A helical minibinder for a DUF7336 domain-containing protein

The target is a DUF7336 domain-containing protein from Prevotellaceae, and the binder is an 85-residue minibinder.

Target sequence: MKKQKVFVLVQHGNDNQDYSSVDVAGVFHAKTAAKERIEEKKAEILGFYKEEYPDCYEVTEDEEEASWCCSCKSSPMFDELVLTEKEVE

Starting binder sequence: SEEEEKEKETIKILNALKETEETLKEVAKKYIKKKTEAKKKKVQRYFKVLLFLLEKLAEVAEPSLVLDTLKKYFFLIIKIKKILN

In silico complex, binder last:
């Protein structure tokens, strides 16, 4: 019996109220399902930043870290999505 | 009371500083190992958070605690500035 693998999507944010937040945005058995959720969350986050910080937001991706981040140049605000593969025992 | 609220906010900020310090050191190590723009921007993001938290602390905490906290993070700040240059 081989160990099973899952993909965990985590959203990590920083704001002025809680200073740090971590949320599990989804757990998936298939990478394709995770990618679909990631695109949905990217659109949601970008929509927020385009509305609230239209002149200062920027997007950074790190393929090696499997991360995508939207942040504001003029404040400590950011929201990062990270996809992690984990083994289930 | 106002004193209780400032004390609670102070503790919240100090906890966030500790978490930010740990993360900043970790992301800085990754940037030193492989100097990509994405990793540099991540170091810059957490460095900005660290400095922001120190400013917030200065707004609510007693001057002696602020000074002690600045002394605690001074070496890290200098080190990160050098890494980003």
């Amino acid at each position: 019996m081989k160990k099973q693998k899952v993909f965990v999507l985590v959203q990590h944010g920083n704001d002025n109220q809680d200073y740090s937040s971590v949320d599990v945005a989804g757990v998936f058995h298939a990478k394709t399902a995770a990618k679909e959720r990631i695109e949905e969350k990217k659109a949601e986050i970008l929509g927020f930043y385009k509305e609230e910080y239209p002149d200062c937001y920027e997007v950074t991706e790190d393929e090696e870290e499997a991360s995508w981040c939207c942040s504001c140049k003029s404040s400590p605000m950011f929201d990062e999505l990270v996809l992690t593969e984990k083994e289930v025992e | 009371s106002e004193e209780e609220e400032k004390e609670k906010e102070t503790i919240k900020i100090l906890n966030a500083l500790k978490e930010t310090e740990e993360t900043l050191k970790e992301v800085a190590k990754k940037y030193i190992k492989k100097k990509t723009e994405a990793k540099k921007k991540k170091v810059q993001r957490y460095f900005k958070v660290l400095l922001f938290l120190l400013e917030k602390l200065a707004e609510v905490a007693e001057p002696s605690l602020v000074l002690d906290t600045l002394k605690k993070y001074f070496f890290l700040i200098i080190k990160i500035k050098k890494i980003l240059n």

Both the structures and the outcomes described here are computed, with each predicted complex judged at its interface, and none of them has been measured.

The first mutant carries asparagine in place of Ala16, on the binder's helix 1. In the starting design, which serves as the first reference, Ala16 packs against the target's Tyr19. Following this change, the binder–target complex is predicted to show improved binding, and Asn16 enters the reference. Asn16 keeps the contact with Tyr19 and adds a hydrogen bond to the backbone of the target's Ser20. The likely reason is that a small polar side chain can satisfy a polar backbone that alanine cannot.

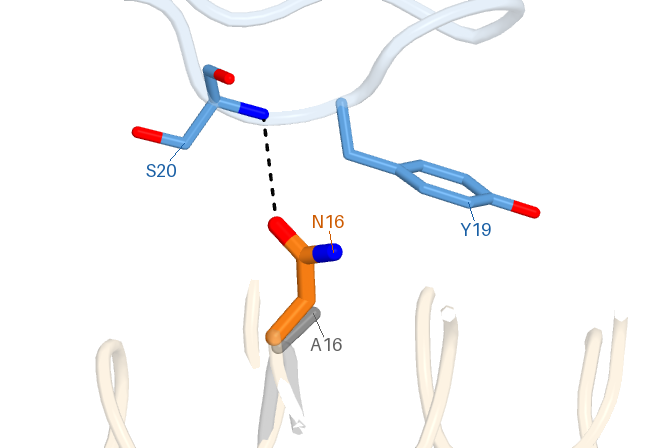
Asn16 (orange) takes the place of Ala16 (gray) near the target's Tyr19 and Ser20 (blue). Here and below, any dashes link polar atoms that lie close in one sampled model; a bond that most other predictions lack is treated as absent in the text.

The next mutant combines leucine in place of Lys34, lysine in place of Ala38 and isoleucine in place of Lys42. Lys34, in the loop between helices 1 and 2, forms a salt bridge with the target's Glu64; Ala38 packs against Asp62; Lys42 pairs with Glu80. Against the reference, the triple change likely loses on binding by a wide margin, so the reference stands. The model finds no reliable placement for this mutant, and its new contacts cannot be read. Two of the changes remove positive charge facing acidic residues, which may contribute, but the three are not separated.

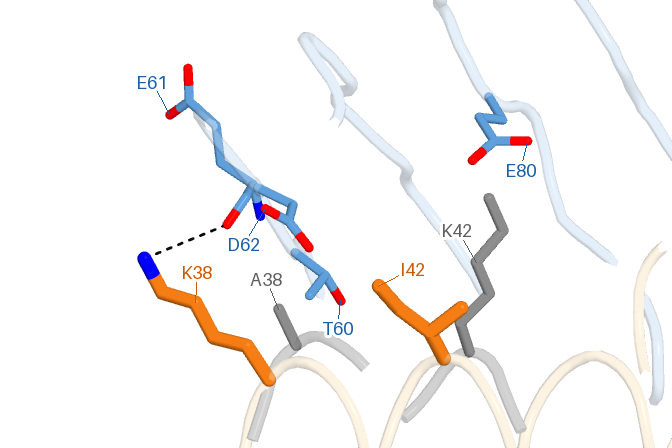
Lys38 and Ile42 replace Ala38 and Lys42 near the target's Thr60, Glu61, Asp62 and Glu80.

Another mutant has tyrosine in place of Lys30, arginine in place of Lys39, isoleucine in place of Val49 and phenylalanine in place of Lys56. Lys30 forms a salt bridge with the target's Glu65, and Lys39 with Asp62 and Glu64. Val49 packs on Asn14 and Pro76, while Lys56 is only marginally in contact with Tyr19. When these four changes are introduced into the reference, predicted binding to the target declines sharply, and none is kept. The predicted pose is too uncertain to show what replaces the old contacts. Tyr30 gives up a charge that suits Glu65, but the blame cannot be assigned.

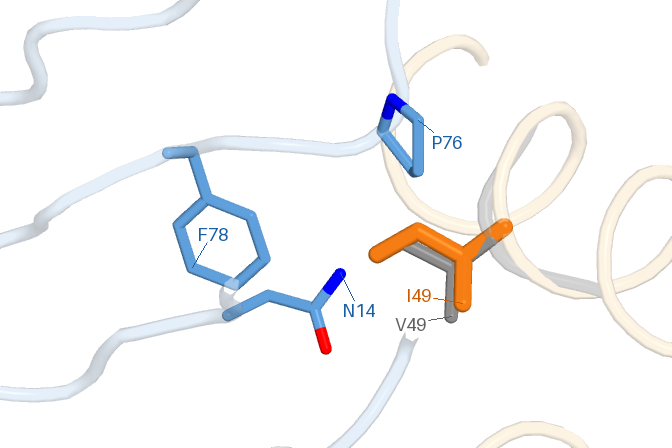
Ile49 replaces Val49 near the target's Asn14, Pro76 and Phe78.

Four changes also meet in the following mutant: asparagine in place of Ile13, histidine in place of Lys39, tyrosine in place of Arg45 and alanine in place of Leu53. Ile13 and Leu53 both pack on the target's Tyr19. Lys39 pairs with Asp62 and Glu64, and Arg45 packs on Cys69, Ser71 and Phe78 while forming a salt bridge with Glu80. Together the changes appear to impair binding to the target severely, according to the predictions, and the reference is unchanged. No dependable pose emerges. The mutant loses apolar bulk near Tyr19 and the positive charge of Arg45 near Glu80, either of which could plausibly matter.

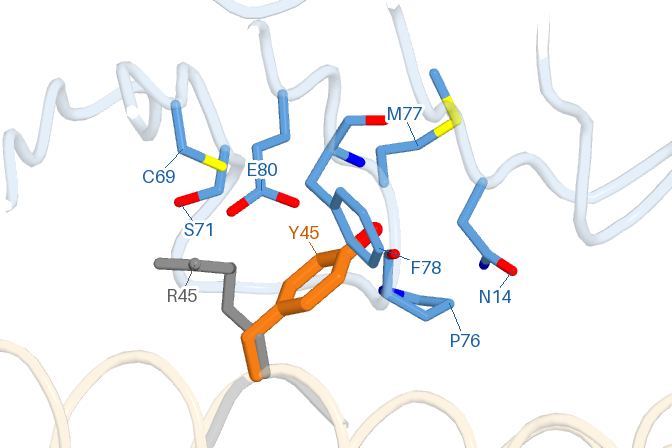
Tyr45 replaces Arg45, with the variant laid onto the earlier design's pose, near the target's Asn14, Cys69, Ser71, Pro76, Met77, Phe78 and Glu80.

A single change comes next: tryptophan in place of Glu9, near the start of helix 1, where the glutamate hydrogen-bonds to the target's Tyr19. For the binder in complex with the target, the Trp9 variant is predicted to be an affinity-reducing change, and Glu9 is retained. Trp9 packs on Tyr19 but no longer hydrogen-bonds to it, and Lys12 loses its hydrogen bond to the backbone of Gln17. Here, added aromatic surface probably does not repay the lost polar contacts.

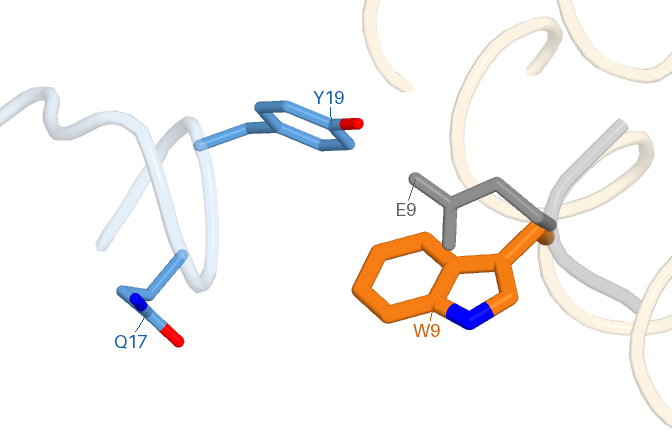
Trp9 replaces Glu9 near the target's Gln17 and Tyr19.

On helix 2, glutamate in place of Gln44 is paired with lysine in place of Tyr46. Gln44 has no steady contact with the target, whereas Tyr46 hydrogen-bonds to His12 and packs on His12 and Phe78. Relative to the reference, the pair seems to disfavor complex formation strongly, as modelled, and neither change is carried forward. The new contacts cannot be read with confidence. Replacing an aromatic ring beside Phe78 with a flexible charged chain is a plausible cause, although Glu44 may also contribute.

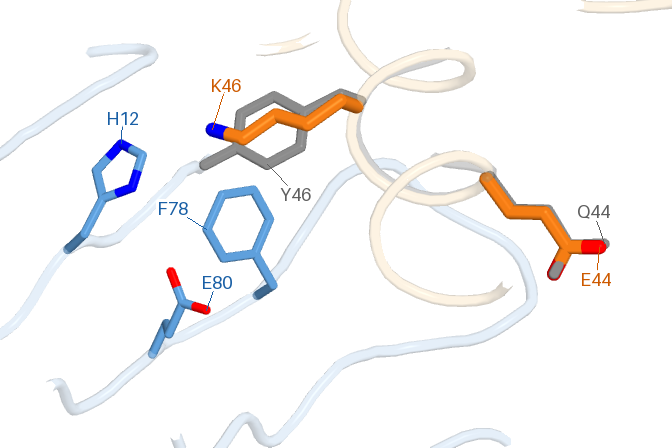
Lys46 and Glu44 replace Tyr46 and Gln44 near the target's His12, Phe78 and Glu80.

The same helix then receives histidine in place of Tyr46 and tryptophan in place of Phe52. Tyr46 has the contacts just described, and Phe52 packs on the target's Asn16, Tyr19 and Pro76. Following these two changes, the binder–target complex is predicted to show improved binding, and both join the reference. His46 keeps Phe78 but gives up His12. Trp52 holds all three of its neighbors, perhaps helped by its larger aromatic surface. Elsewhere, Glu9 now packs on Tyr19 and Glu19 hydrogen-bonds to Ser20, while Lys12 loses a salt bridge with Asp18. The two changes are not tested apart.

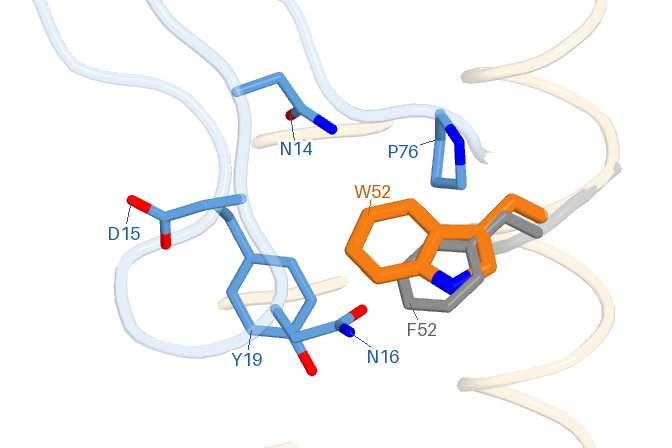
Trp52 replaces Phe52 near the target's Asn14, Asp15, Asn16, Tyr19 and Pro76.

Three helix 1 changes follow: arginine in place of Glu9, threonine in place of Glu19 and arginine in place of Lys30. Glu9 hydrogen-bonds to and packs on the target's Tyr19, Glu19 hydrogen-bonds to Ser20, and Lys30 packs on and pairs with Glu65. Against the reference, this combination likely loses on binding in the predictions, and it is set aside. Arg9 keeps the hydrogen bond but not the packing, Thr19 makes no steady contact, and Arg30 keeps the salt bridge. The shorter Thr19 may simply fall short of Ser20, though new contacts from Lys39, Lys42 and Arg45 complicate the picture.

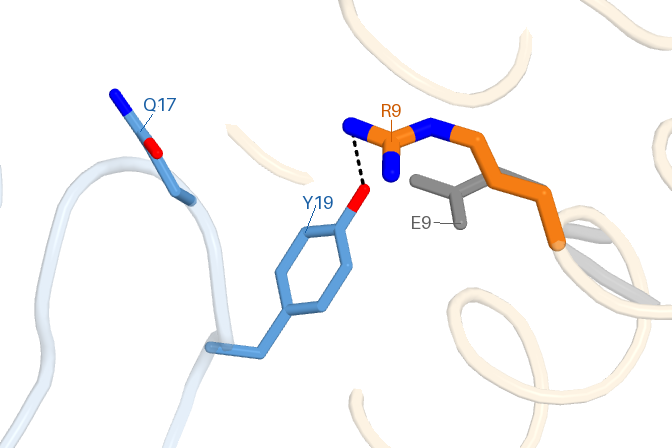
Arg9 replaces Glu9 near the target's Gln17 and Tyr19.

The next mutant has glutamine in place of Glu7, leucine in place of Lys30, glutamate in place of Lys33 and arginine in place of Lys48. Residues 7 and 33 have no steady target contact. Lys30 engages Glu65, and Lys48 hydrogen-bonds to the backbone of Cys72, Lys73 and Ser75 and packs on Ser75 and Pro76. When the four changes are introduced into the reference, predicted binding to the target improves, and all are kept. Leu30 hardly meets Glu65, but Lys39 and Lys42 now form salt bridges with it. Arg48 retains backbone hydrogen bonds to Cys72 and Ser75 and packs on Lys73, as a long polar side chain might. The gain belongs to the set.

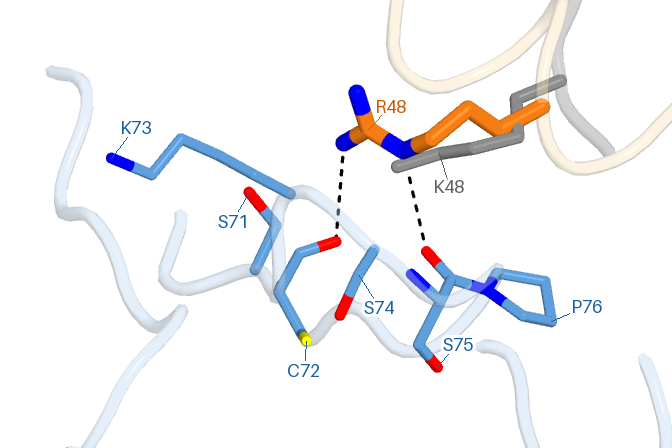
Arg48 replaces Lys48 near the target's Ser71, Cys72, Lys73, Ser74, Ser75 and Pro76.

Helix 2 is changed again, with glutamate in place of Lys41 and histidine in place of Leu53. Lys41 packs on the target's Glu58 and Thr60 and forms a salt bridge with Glu58; Leu53 packs on Tyr19. The pair appears to impair binding to the target greatly, by prediction, so the reference keeps Lys41 and Leu53. Glu41 hydrogen-bonds to Ser71 but sits close to Glu58, where like charges should repel. His53 turns to Asp18, and both Glu9 and Asn16 lose contacts with Tyr19. The separate effects remain unknown.

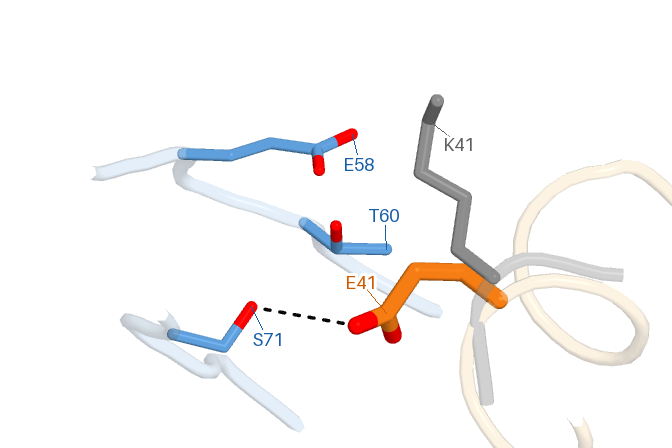
Glu41 replaces Lys41 near the target's Glu58, Thr60 and Ser71.

Alanine in place of Glu9 is then combined with phenylalanine in place of Trp52. Glu9 hydrogen-bonds to and packs on the target's Tyr19, and Trp52 packs on Asn16, Tyr19 and Pro76. For the binder in complex with the target, the double variant is predicted to be a strongly affinity-reducing change, and the reference is left alone. Ala9 makes no steady contact, and Phe52 keeps only Pro76. Asn16 and Glu19 also lose their hydrogen bonds to Ser20. Both replacements are smaller, which probably leaves Tyr19 less well covered.

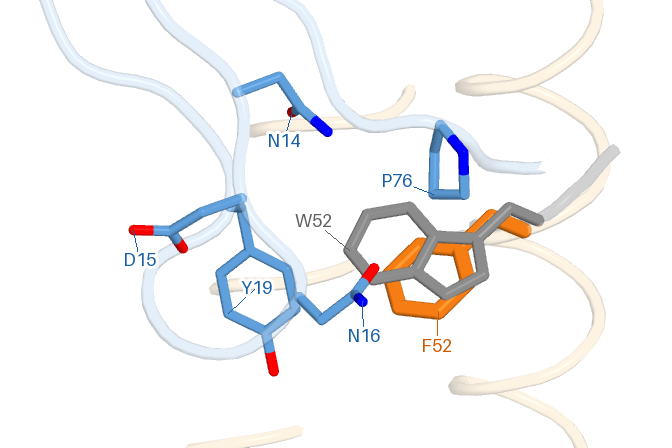
Phe52 replaces Trp52 near the target's Asn14, Asp15, Asn16, Tyr19 and Pro76.

Three positions without steady target contact change next: isoleucine in place of Thr23 on helix 1, and serine in place of Lys79 and phenylalanine in place of Lys82 on helix 3. Relative to the reference, the trio seems to favor complex formation with the target, as modelled, and it is carried forward. Ile23 only grazes His12, and the helix 3 residues still touch nothing on the target. Glu19 gains a hydrogen bond to His12 and Trp52 one to Asn16, while Lys39 loses its salt bridge with Glu65. The direct contacts of the changed residues do not explain the gain.

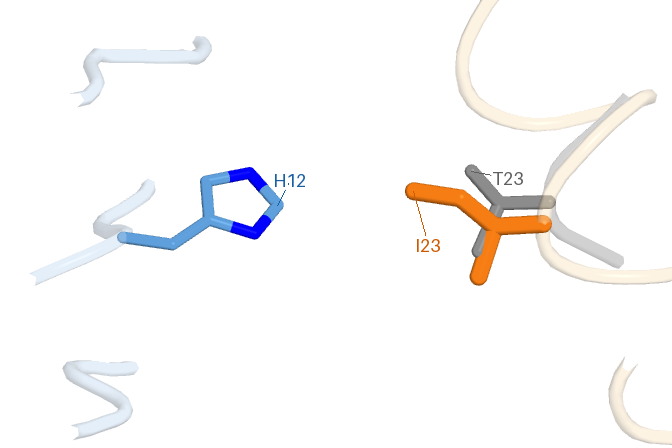
Ile23 replaces Thr23 near the target's His12.

A more apolar mutant has isoleucine in place of Glu19, valine in place of Arg45 and isoleucine in place of His46. Glu19 hydrogen-bonds to the target's His12 and Ser20. Arg45 packs on Cys69, Ser71 and Phe78 and pairs with Glu80, and His46 packs on Phe78. Following these changes, the binder–target complex is predicted to show badly impaired binding, and they are dropped. Ile19 scarcely meets Ser20, Val45 loses Cys69 and Glu80, and Ile46 still packs on Phe78. Apolar side chains cannot replace the lost polar and charged contacts, a likely but unseparated cause.

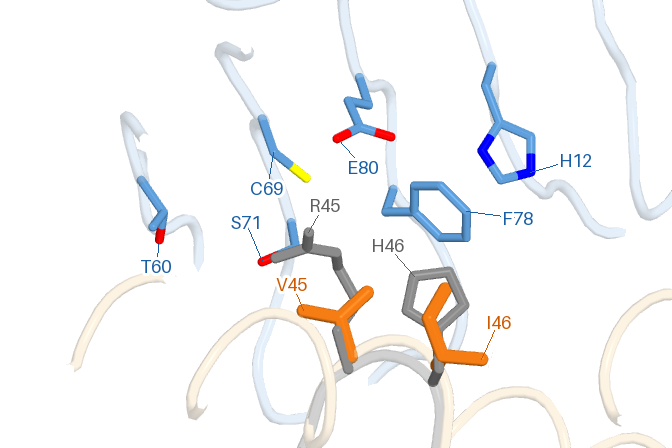
Val45 and Ile46 replace Arg45 and His46 near the target's His12, Thr60, Cys69, Ser71, Phe78 and Glu80.

The following mutant has valine in place of Ala38, lysine in place of His46 and serine in place of Lys56. Ala38 packs on the target's Asp62, His46 packs on Phe78, and Lys56 lies at the margin of Tyr19. Against the reference, the combination likely loses on binding, heavily so in the predictions, and the reference remains in place. With no trustworthy pose, the contacts do not identify a cause. Losing the aromatic ring of His46 beside Phe78 is one possibility.

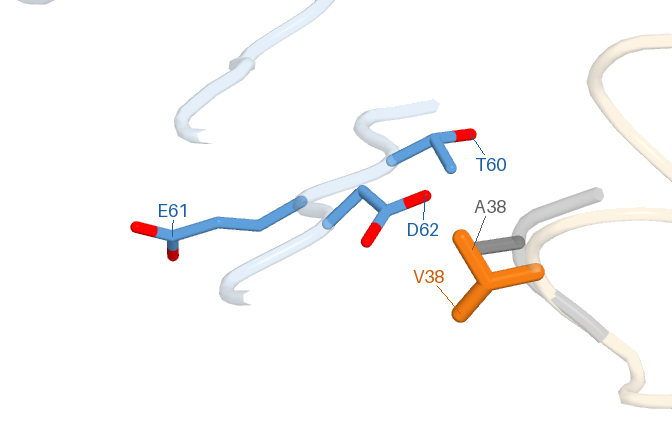
Val38 replaces Ala38 near the target's Thr60, Glu61 and Asp62.

Phenylalanine now stands in place of both Ile13 and Asn16, with aspartate in place of Arg48. Ile13 and Asn16 pack on the target's Tyr19, and Asn16 also hydrogen-bonds to the backbone of Ser20. Arg48 hydrogen-bonds to the backbone of Cys72, Lys73 and Ser75 and packs on Lys73. When these changes are introduced into the reference, predicted binding to the target declines steeply, and all three are rejected. Both phenylalanines pack on Tyr19, but the hydrogen bond from residue 16 is gone, and Asp48 hardly reaches Pro76. Aspartate is probably too short to replace arginine here.

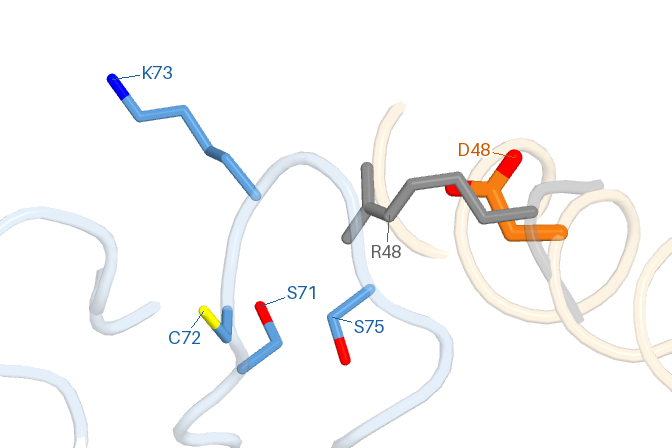
Asp48 replaces Arg48 near the target's Ser71, Cys72, Lys73 and Ser75.

Next come proline in place of Glu9, aspartate in place of Asn16, aspartate in place of Lys39 and methionine in place of Arg45. The first two positions contact the target's Tyr19, and Asn16 also reaches Ser20. Lys39 pairs with Asp62 and Glu64, and Arg45 with Glu80. The set appears to impair binding to the target drastically, by prediction, and the reference does not change. The binder shifts on the target: Pro9 loses contact, Asp16 keeps only Tyr19, and Met45 keeps its packing without the salt bridge. Asp39 lies close to Asp62, a likely repulsion, but four changes share the result.

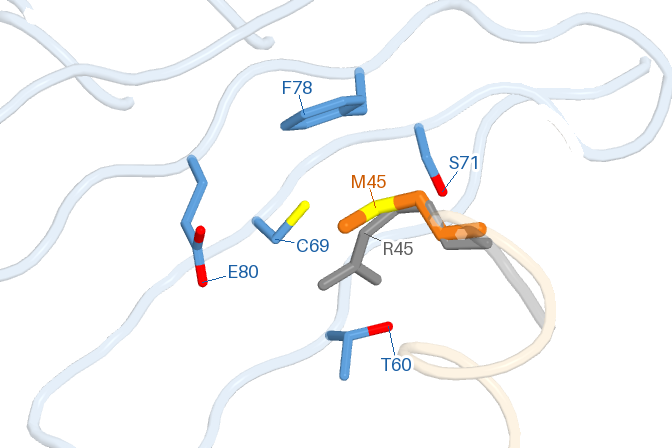
Met45 replaces Arg45 near the target's Thr60, Cys69, Ser71, Phe78 and Glu80.

One mutant changes position 45 alone, with lysine in place of Arg45, whose contacts are the target's Cys69, Ser71, Phe78 and Glu80. For the binder in complex with the target, the Lys45 variant is predicted to be a strongly affinity-reducing change, and Arg45 stays. Lys45 retains the packing and the salt bridge, so its own contacts do not explain the decline. Elsewhere, hydrogen bonds from Glu19 to His12 and from Trp52 to Asn16 disappear, as does the salt bridge between Lys42 and Glu65. Positive charge alone is evidently not enough in the model.

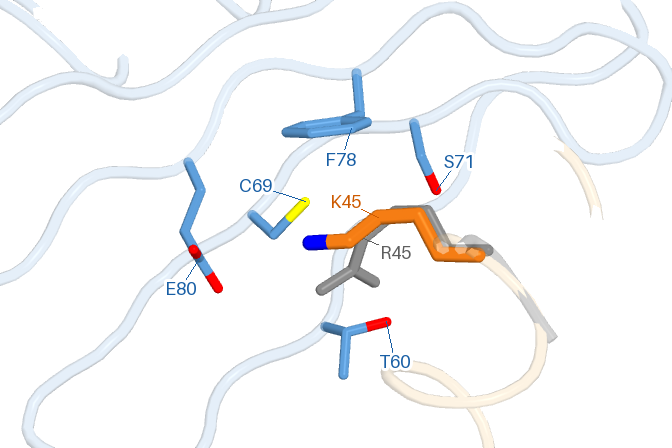
Lys45 replaces Arg45 near the target's Thr60, Cys69, Ser71, Phe78 and Glu80.

Tryptophan in place of Ile13 is joined by leucine in place of Arg48. Ile13 packs on the target's Tyr19, and Arg48 has its backbone hydrogen bonds to Cys72, Lys73 and Ser75. Relative to the reference, the pair seems to disfavor complex formation by a large margin, as modelled, and is not adopted. Trp13 makes only slight contact with Gln17, Asp18 and Tyr19, while Leu48 packs on Ser74, Ser75 and Pro76. Leucine cannot form the side-chain hydrogen bonds that arginine makes, which may explain part of the loss. Glu9 and Lys12 also lose contacts with Tyr19.

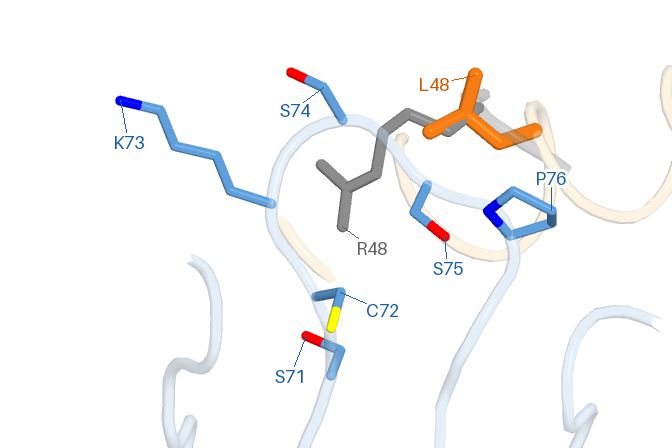
Leu48 replaces Arg48 near the target's Ser71, Cys72, Lys73, Ser74, Ser75 and Pro76.

The best design overall is therefore the reference completed by Ile23, Ser79 and Phe82. It also carries Gln7, Asn16, Leu30, Glu33, His46, Arg48 and Trp52, and it is predicted to bind far better than the starting design.

Final binder sequence: SEEEEKQKETIKILNNLKETEEILKEVAKLYIEKKTEAKKKKVQRHFRVLLWLLEKLAEVAEPSLVLDTLKKYFFLIISIKFILN

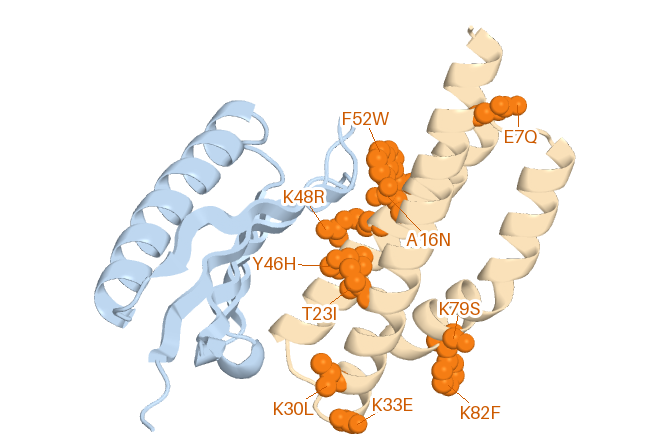
The whole final complex shows the target in pale blue and the binder in pale orange, with side chains that differ from the start as orange spheres.

What this target wants, as far as the predictions show, is a binder that surrounds Tyr19 and answers its acidic and polar surroundings. On helix 1, the predictions favor glutamate at position 9, where tryptophan alone does worse, and asparagine at 16, the one gain isolated to a single change. Isoleucine at 13 and leucine at 53 supply apolar contact with Tyr19; their replacements fail only in combinations, so their individual value is less certain. Tryptophan at 52 is favored over phenylalanine, again with other changes present.

Along helix 2, lysines at 39, 41 and 42 suit the target's Glu58, Asp62, Glu64, Glu65 and Glu80. Acidic replacements at 39 and 41 are best avoided, though neither is tested alone. Arginine at 45 has the clearest support, since even lysine is predicted to be much worse. At 46, histidine beside Phe78 is favored over lysine or isoleucine, with the same caution about combined changes. Position 48 needs a long side chain that can hydrogen-bond to the target's backbone around Cys72 to Ser75; arginine serves, while aspartate and leucine appear only in mutants that do badly. Finally, changes away from the interface can accompany a predicted gain, as on helix 3, even when the contacts do not show why.